# Designing a nanobody against a Psychroserpens T9SS sorting domain

An arginine stands out at this site, a long, positively charged side chain on a loop beside strands that carry isoleucines, a valine and a glycine. The target is a T9SS type A sorting domain-containing protein from Psychroserpens, possibly just one domain of it, and the binder is a 124-residue nanobody.

Target sequence: MTYNGLINLLTLNSPRPIDTIEVFNMLGQRIIGVDSQNTIQNIDMSNVQSGAYIVMVSIGDQTKAIRVIKQ

Starting nanobody: QVQLQESGGGLVQAGGSLRLSCTVSGRLSRFYQLGWFRQAAGKGREFVAAMSWSGGSTYHTDSVKGRFTISKDSAKNTMYLQMNSLKPEDTAVYYCAHRRYYALNFAASQFDNWGQGTQVTVSS

Folding the sequences together gives this model.
């Protein structure tokens, strides 16, 4: 699993199709949620305040948490 | 693709109530959001209320808080807008709209699937 973030765009890249992506702020509020069937998924972050976030990526029965910084 | 059909509009006296329905054809998935927008004559479409199809979160614009309640019946694939204490300024065509992701901002430009609209007219 790799990711690349521009100022307003988060890109997730996975060897298997991603099922869901959720972005949480540090208070645990879900601010973005996306159903995917793609190995590369872009997430529009343009309405997201700068700061730290947790991205939860689900593929099958597996879930991975990624910490990202929005500049 | 999801198709949307509104119903329940009509003419009502100020202070009265109406319930709008939006029947959804097609599959709704976890992060889909449905919303109500309205367009008064000569104006753009403004956000009224929205809900997440999963998780029960609801959102209302300030001018309708306490008067309008968005809800759903999952068995009927139907979203509702209960409108109480109606005012003449609530007169508009009401649209239900859909987007395929969850977010917390509700601009009309972010919804790309729309019903045909239902007229609500509130007389004084």
């Amino acid at each position: 699993m790799t990711y690349n973030g521009l100022i307003n765009l988060l890109t997730l890249n996975s060897p298997r199709p991603i099922d869901t992506i959720e972005v949480f702020n540090m208070l645990g509020q879900r601010i973005i949620g996306v159903d995917s069937q793609n190995t590369i998924q872009n997430i529009d972050m343009s309405n997201v305040q700068s700061g730290a976030y947790i991205v939860m990526v689900s593929i099958g029965d597996q879930t991975k948490a990624i910490r990202v910084i929005k500049q | 693709q999801v198709q949307l059909q509104e119903s329940g509009g009509g003419l009502v006296q100020a202070g009265g109530s109406l319930r709008l329905s939006c029947t959804v054809s097609g599959r709704l998935s976890r992060f889909y959001q449905l919303g109500w927008f309205r367009q008064a004559a000569g104006k753009g479409r403004e956000f009224v209320a929205a809900m997440s199809w999963s998780g029960g979160s609801t959102y209302h614009t300030d001018s309708v808080k306490g008067r309008f309640t968005i809800s759903k019946d999952s068995a009927k694939n139907t979203m509702y807008l209960q409108m109480n204490s109606l005012k003449p300024e609530d007169t508009a065509v009401y649209y239900c709209a859909h987007r395929r992701y969850y977010a917390l901002n509700f601009a009309a430009s972010q919804f790309d699937n729309w019903g045909q609209g239902t007229q609500v007219t509130v007389s004084s």

Numbering runs sequentially along each chain, with no antibody scheme. On the target, the arginine is R30, N47 also lies in a loop, and the strand residues are T20 to E22 and I31 to D35.

Every structure here is predicted, and every binding outcome is computed from those structures, not measured. All replacements are in the nanobody. Each variant is compared with the parent sequence, meaning the best design so far, which changes only when a variant improves on it.

## F31M and Y102L

What happens when aromatic residues in CDR1 and CDR3 become methionine and leucine?

Prediction: Computed binding goes down sharply. In the parent sequence, binder F31 lies against target T20, E22, R30 and G33 to D35, while binder Y102 covers target R30 to G33. The variant has no reliable placement, perhaps because neither new side chain offers a broad, flat face.

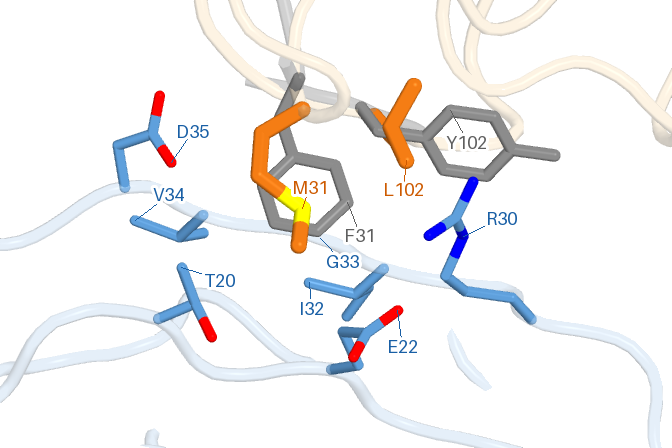
F31M and Y102L near target T20, E22, R30 and I32 to D35, with old side chains gray, new ones orange and target residues blue. Throughout, dashed lines are the polar contacts of just the one model drawn; the description keeps to bonds found in a majority of the models.

## G55E, N105V and A107L

How does an acid in CDR2 fare alongside two nonpolar replacements in CDR3?

Prediction: Predicted binding is stronger, and this becomes the parent sequence. Binder G55 had no steady contact, whereas E55 forms a salt bridge with target R30. Binder V105 rests against target N47 as the asparagine did, and L107 now grazes it. The charge pair is a plausible reason, but it is not tested alone.

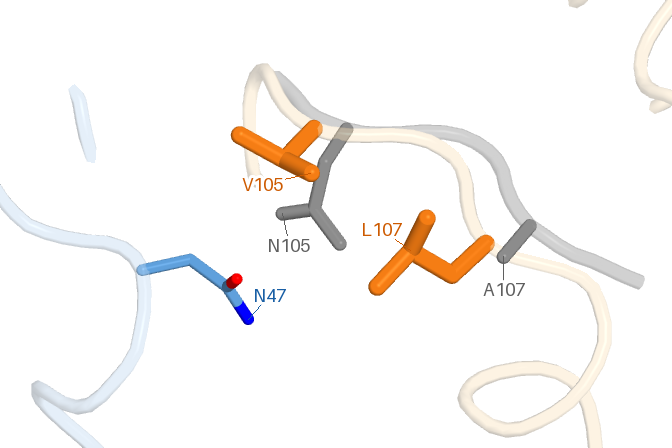
N105V and A107L beside target N47.

## F31I and L104F

What if CDR1 gives up a ring and CDR3 gains one?

Prediction: Computed binding falls steeply, and the modelled arrangement is uncertain. Branched isoleucine may cover less of the strands than binder F31 does. Phenylalanine may also be too bulky where binder L104 meets target Q29 and I31.

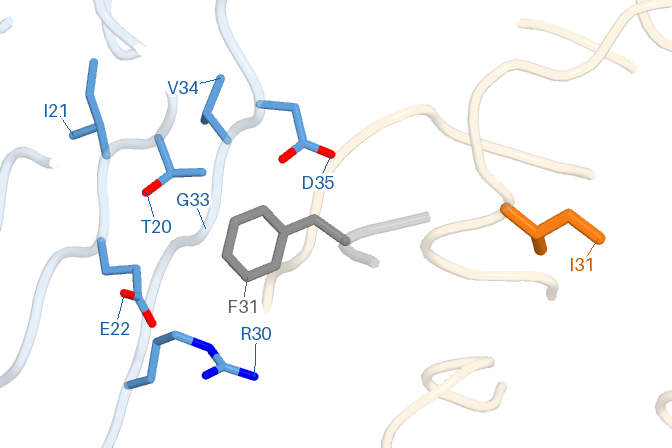
F31I, laid onto the parent's pose, near target T20 to E22, R30 and G33 to D35.

## Y101D, A103P and L104M

How does CDR3 respond to an acid, a proline and a methionine?

Prediction: Predicted binding is much weaker, with no trustworthy pose. Binder Y101 brushed target G33 and V34, while A103 and L104 met target I31. Aspartate is a poor chemical match for that nonpolar surface, and proline could distort the loop next to binder Y102.

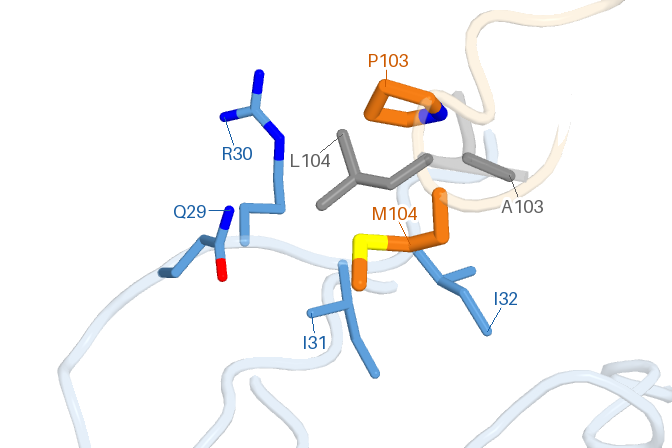
L104M and A103P, laid onto the parent's pose, beside target Q29 to I32.

## E55D, Y102E and L104N

What follows from a shorter acid in CDR2 and a more polar CDR3?

Prediction: Computed binding drops a long way. Binder D55 and E102 both form salt bridges with target R30, position 102 keeps its backbone hydrogen bond to target G33, and CDR1 gains contacts with target D35. However, the tyrosine's packing along target R30 to G33 disappears, and binder N104 only skims target I31. The extra charge pair apparently cannot make up for lost packing.

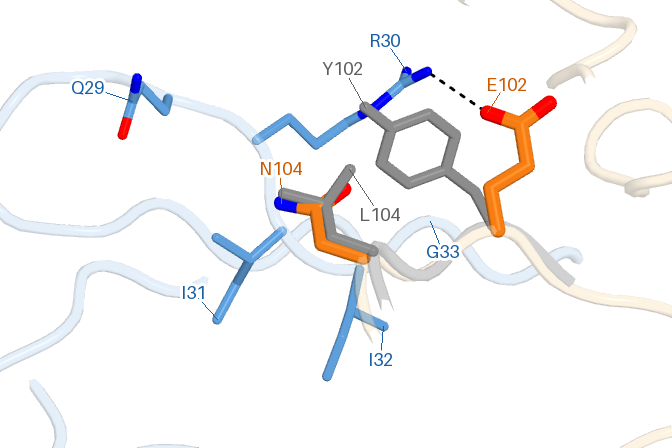
Y102E and L104N alongside target Q29 to G33.

## S29T, F31Y, E55D and V105H

What do four replacements spread over all three CDRs do?

Prediction: Predicted binding is weaker. Binder T29 loses the serine's hydrogen bond to target D35. Binder Y31 gains one to target E22 but stops packing against target R30. Binder D55 retains the salt bridge, and H105 still meets target N47. Either lost contact could matter.

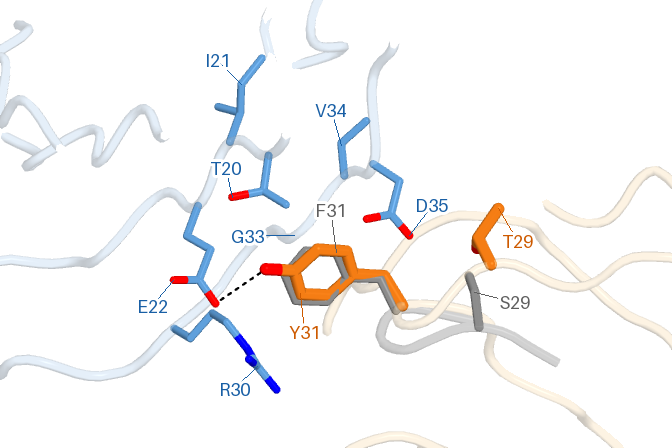
F31Y and S29T near target T20 to E22, R30 and G33 to D35.

## E55I, Y101F, Y102N and L104R

What if the CDR2 acid turns nonpolar while three CDR3 positions change?

Prediction: Computed binding goes far down, and the nanobody cannot be placed with confidence. Binder I55 cannot form a salt bridge, N102 lacks the ring, and R104 would put positive charge near target I31 and R30. Any effect of Y101F is hidden among these.

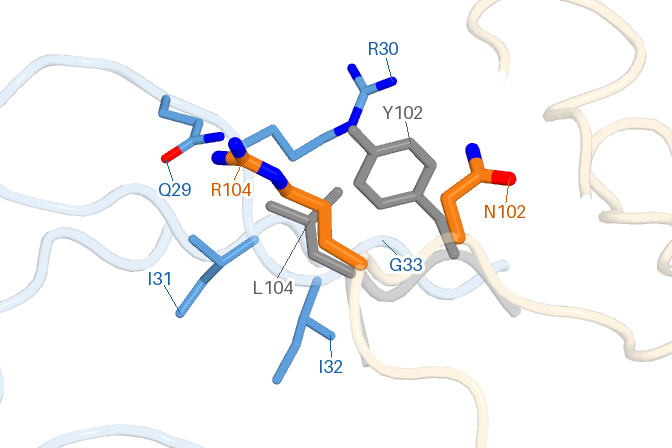
Y102N and L104R, laid onto the parent's pose, beside target Q29 to G33.

## Y102V and L104G

How do smaller side chains fare at two CDR3 positions?

Prediction: The result is much weaker predicted binding and an unsettled pose. Binder Y102 and L104 both lay against target I31. Valine and glycine offer far less surface to bury there, and glycine may loosen the loop.

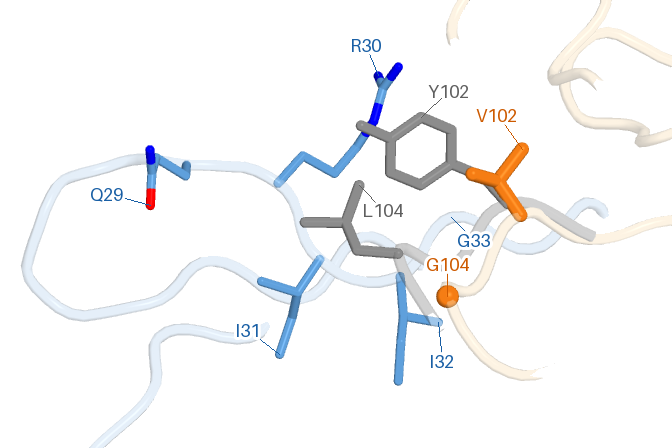
Y102V and L104G next to target Q29 to G33.

## F31L, Y101I and L107K

What comes of two branched replacements and a lysine?

Prediction: Computed binding declines heavily, with no dependable model of the complex. Binder Y101 and L107 touched the target only lightly, so suspicion falls on F31L. Leucine keeps the hydrophobic character but not the flat shape.

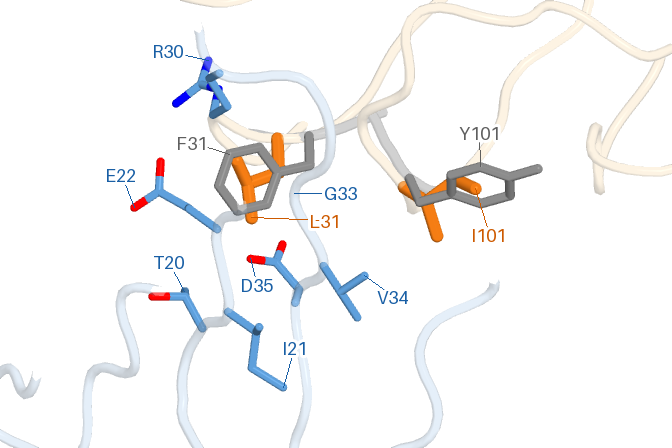
F31L and Y101I near target T20 to E22, R30 and G33 to D35.

## S29I and S52L

What if serines in CDR1 and CDR2 become larger and nonpolar?

Prediction: Computed binding goes up, and both replacements are carried forward. Binder I29 packs against target D35 in place of the serine's hydrogen bond, and F31 regains a backbone hydrogen bond to D35 seen in the starting design. Binder L52 just reaches target R30. Added burial may be worth more than an exposed hydrogen bond, for which water competes.

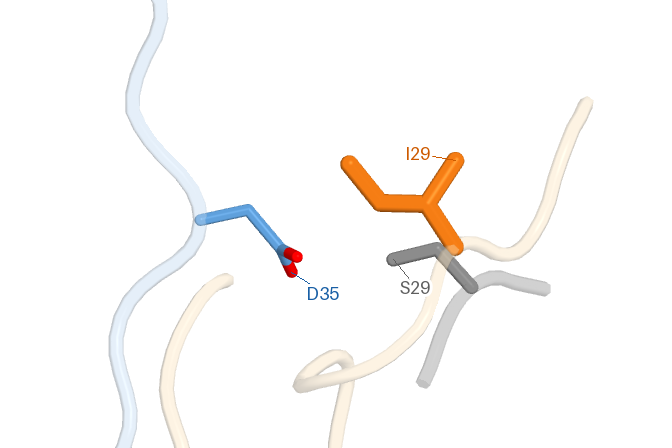
S29I beside target D35.

## E55G, Y102V, V105P and L107I

How does a return to glycine in CDR2 combine with three CDR3 replacements?

Prediction: Predicted binding is far weaker, and the pose is in doubt. Binder G55 has no charge to offer target R30, and V102 lacks the ring that lay along the strand. Proline could also reshape the stretch facing target N47, where L107I alters only a glancing contact.

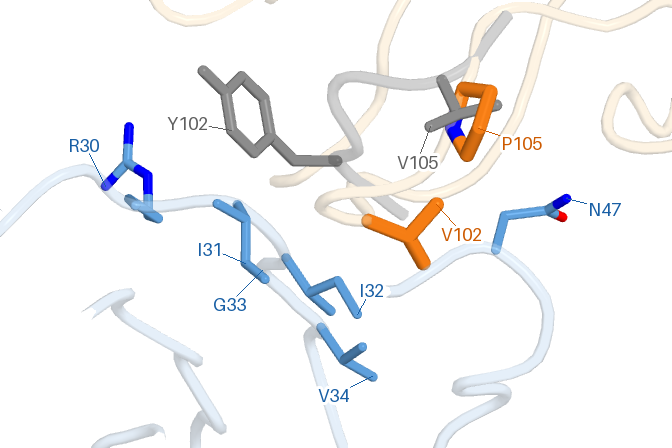
Y102V and V105P, laid onto the parent's pose, near target R30 to V34 and N47.

## R100N and Y101F

What happens when CDR3 sheds a positive charge and a hydroxyl?

Prediction: Computed binding is essentially unchanged, so the parent sequence stays. Binder position 100 has no steady target contact with either residue. Binder F101 brushes target G33 and V34 just as tyrosine did, which suggests the hydroxyl contributes little.

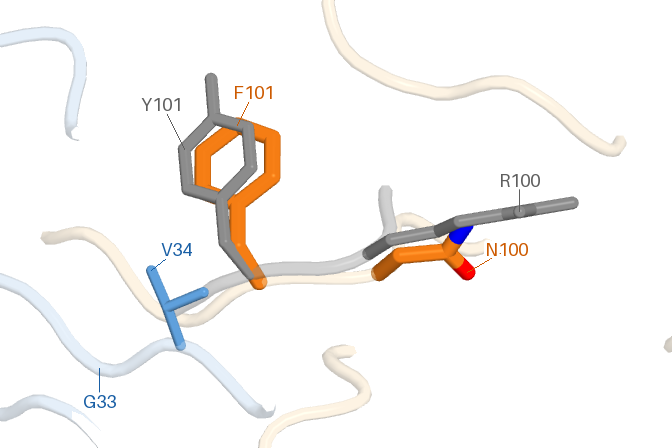
Y101F and R100N with target G33 and V34.

## F31G, E55H and Y102G

What do two glycines and a histidine bring?

Prediction: Predicted binding weakens greatly, and no convincing pose emerges. The glycines remove the binder's two most extensively packed side chains. Histidine also lacks the negative charge with which binder E55 paired with target R30.

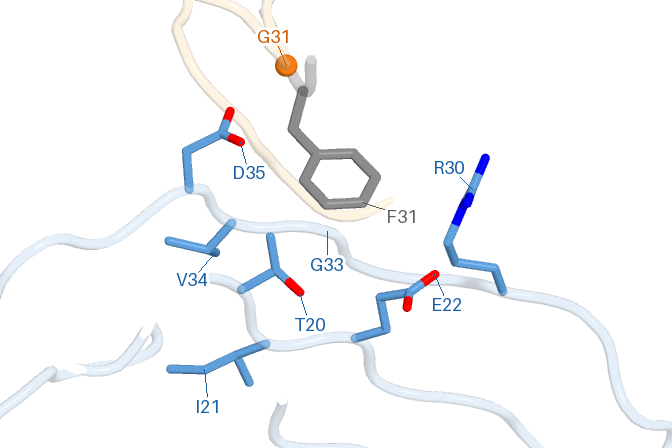
F31G, laid onto the parent's pose, near target T20 to E22, R30 and G33 to D35.

## I29T, F31Y, L52F and Y101W

How does a threonine fare together with three enlarged side chains?

Prediction: Computed binding goes down by a wide margin, leaving the placement unclear. Threonine offers target D35 less nonpolar surface than binder I29, and Y31 adds a hydroxyl to a closely packed ring. Binder F52 and W101 may crowd spots that were only lightly touched.

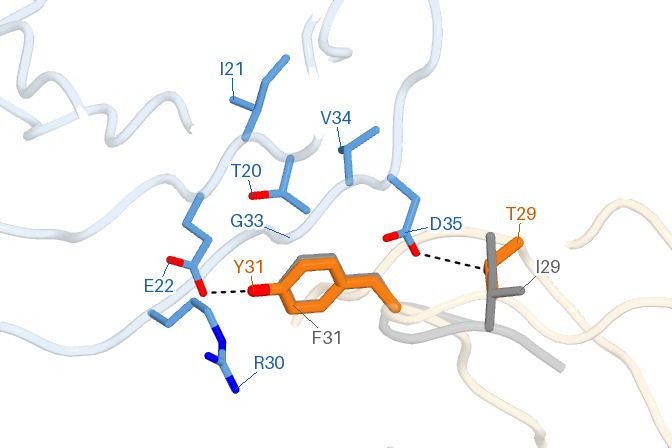
F31Y and I29T near target T20 to E22, R30 and G33 to D35.

## R30K, F31S, L52D and Y102E

What if the binder's own R30 becomes lysine and three other positions turn polar?

Prediction: Predicted binding is much weaker, without a credible pose. In the parent sequence, binder R30 pairs with target E22 while sitting near the like charge of target R30. Lysine keeps that charge, and binder D52 could in principle attract target R30, so losing both aromatic rings is the likelier cause.

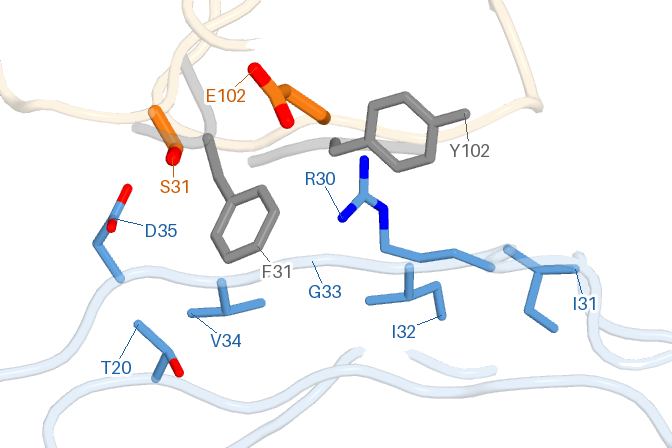
F31S and Y102E, laid onto the parent's pose, near target T20 and R30 to D35.

## L52T, E55G and Y101G

What follows from trimming two CDR2 side chains and one in CDR3?

Prediction: Computed binding suffers a large drop. Binder T52 and G55 only graze target R30, and G101 loses touch with target V34. Binder F31 also leaves target R30, while binder R30 trades its salt bridge with target E22 for packing on T20, and binder Y102 picks up E22. Losing the E55 salt bridge may let the interface slip.

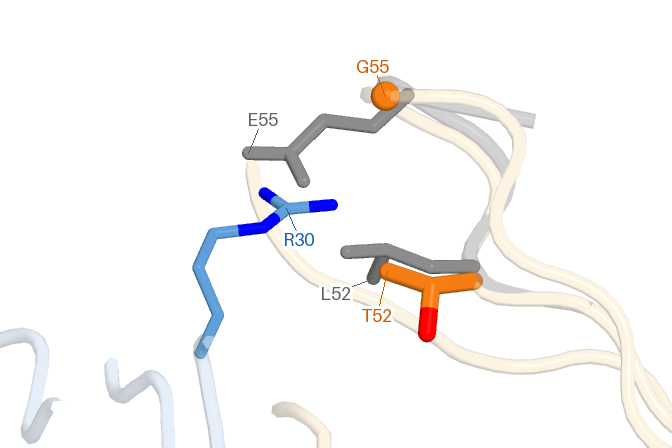
E55G and L52T beside target R30, with the parent laid onto the new pose.

## L52I and Y102F

What do an isomer swap in CDR2 and a hydroxyl removal in CDR3 do?

Prediction: Predicted binding is far weaker. Yet binder I52 still brushes target R30, F102 keeps the tyrosine's packing and backbone bond, and L104 adds a backbone hydrogen bond to target I31. The contacts do not explain this result, and either replacement could be responsible.

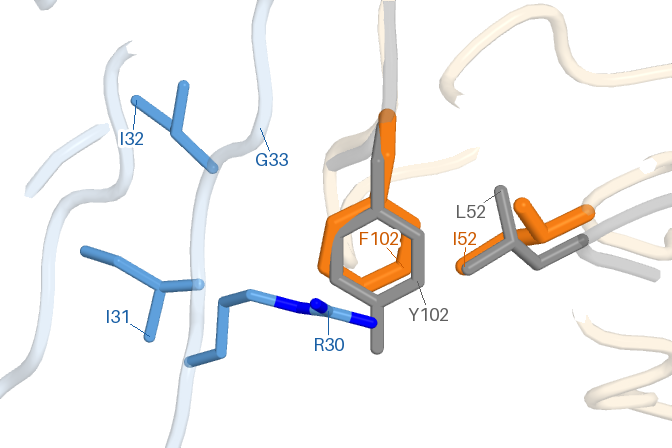
Y102F and L52I alongside target R30 to G33.

## Y32G, Y101F, A103S and S109E

How does a glycine in CDR1 combine with three CDR3 replacements?

Prediction: Computed binding rises, and all four are kept. Light contacts persist between binder G32 and target D35, binder F101 and target G33 and V34, and binder S103 and target I31. Binder E109 has no steady target contact, and binder R30 loses its salt bridge with target E22. Nothing in these contacts accounts for the gain.

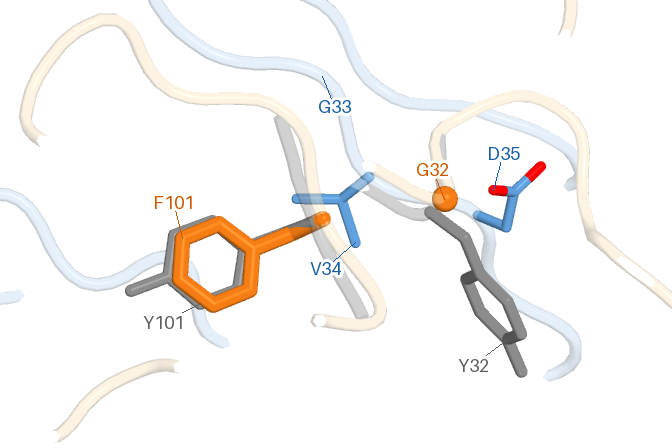
Y101F and Y32G near target G33 to D35.

## The resulting design

The best design overall carries S29I, Y32G, S52L, G55E, Y101F, A103S, N105V, A107L and S109E. Its predicted binding is much stronger than the starting nanobody's, and its interface is modelled with confidence.

Final nanobody: QVQLQESGGGLVQAGGSLRLSCTVSGRLIRFGQLGWFRQAAGKGREFVAAMLWSEGSTYHTDSVKGRFTISKDSAKNTMYLQMNSLKPEDTAVYYCAHRRFYSLVFLAEQFDNWGQGTQVTVSS

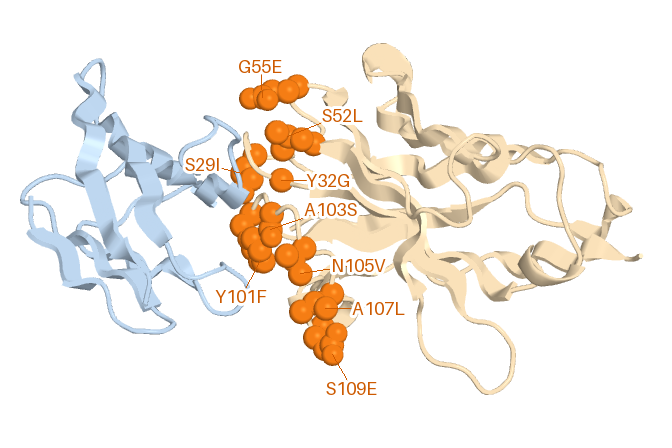
The final complex, with the target pale blue, the binder pale orange and side chains that differ from the start as orange spheres.

## What does this target want from a binder?

The predictions favor two aromatic anchors. Binder F31 spreads across target T20, E22, R30 and G33 to D35, while binder Y102 lies along target R30 to G33. Their backbones hydrogen-bond to target D35 and G33, respectively.

Around them, the favored design has a glutamate at binder 55 for target R30, and medium-sized nonpolar side chains: I29 against target D35, L104 against target I31 and V105 against target N47. Binder 101 accepts phenylalanine or tyrosine, and position 100 appears tolerant.

The predictions argue against trading ring packing for extra charge pairs, and against removing the acid at 55. Every variant that replaces binder F31, Y102 or L104 has weaker computed binding, even with conservative choices. Because replacements always come in groups, these are patterns, and no single position's contribution is proven.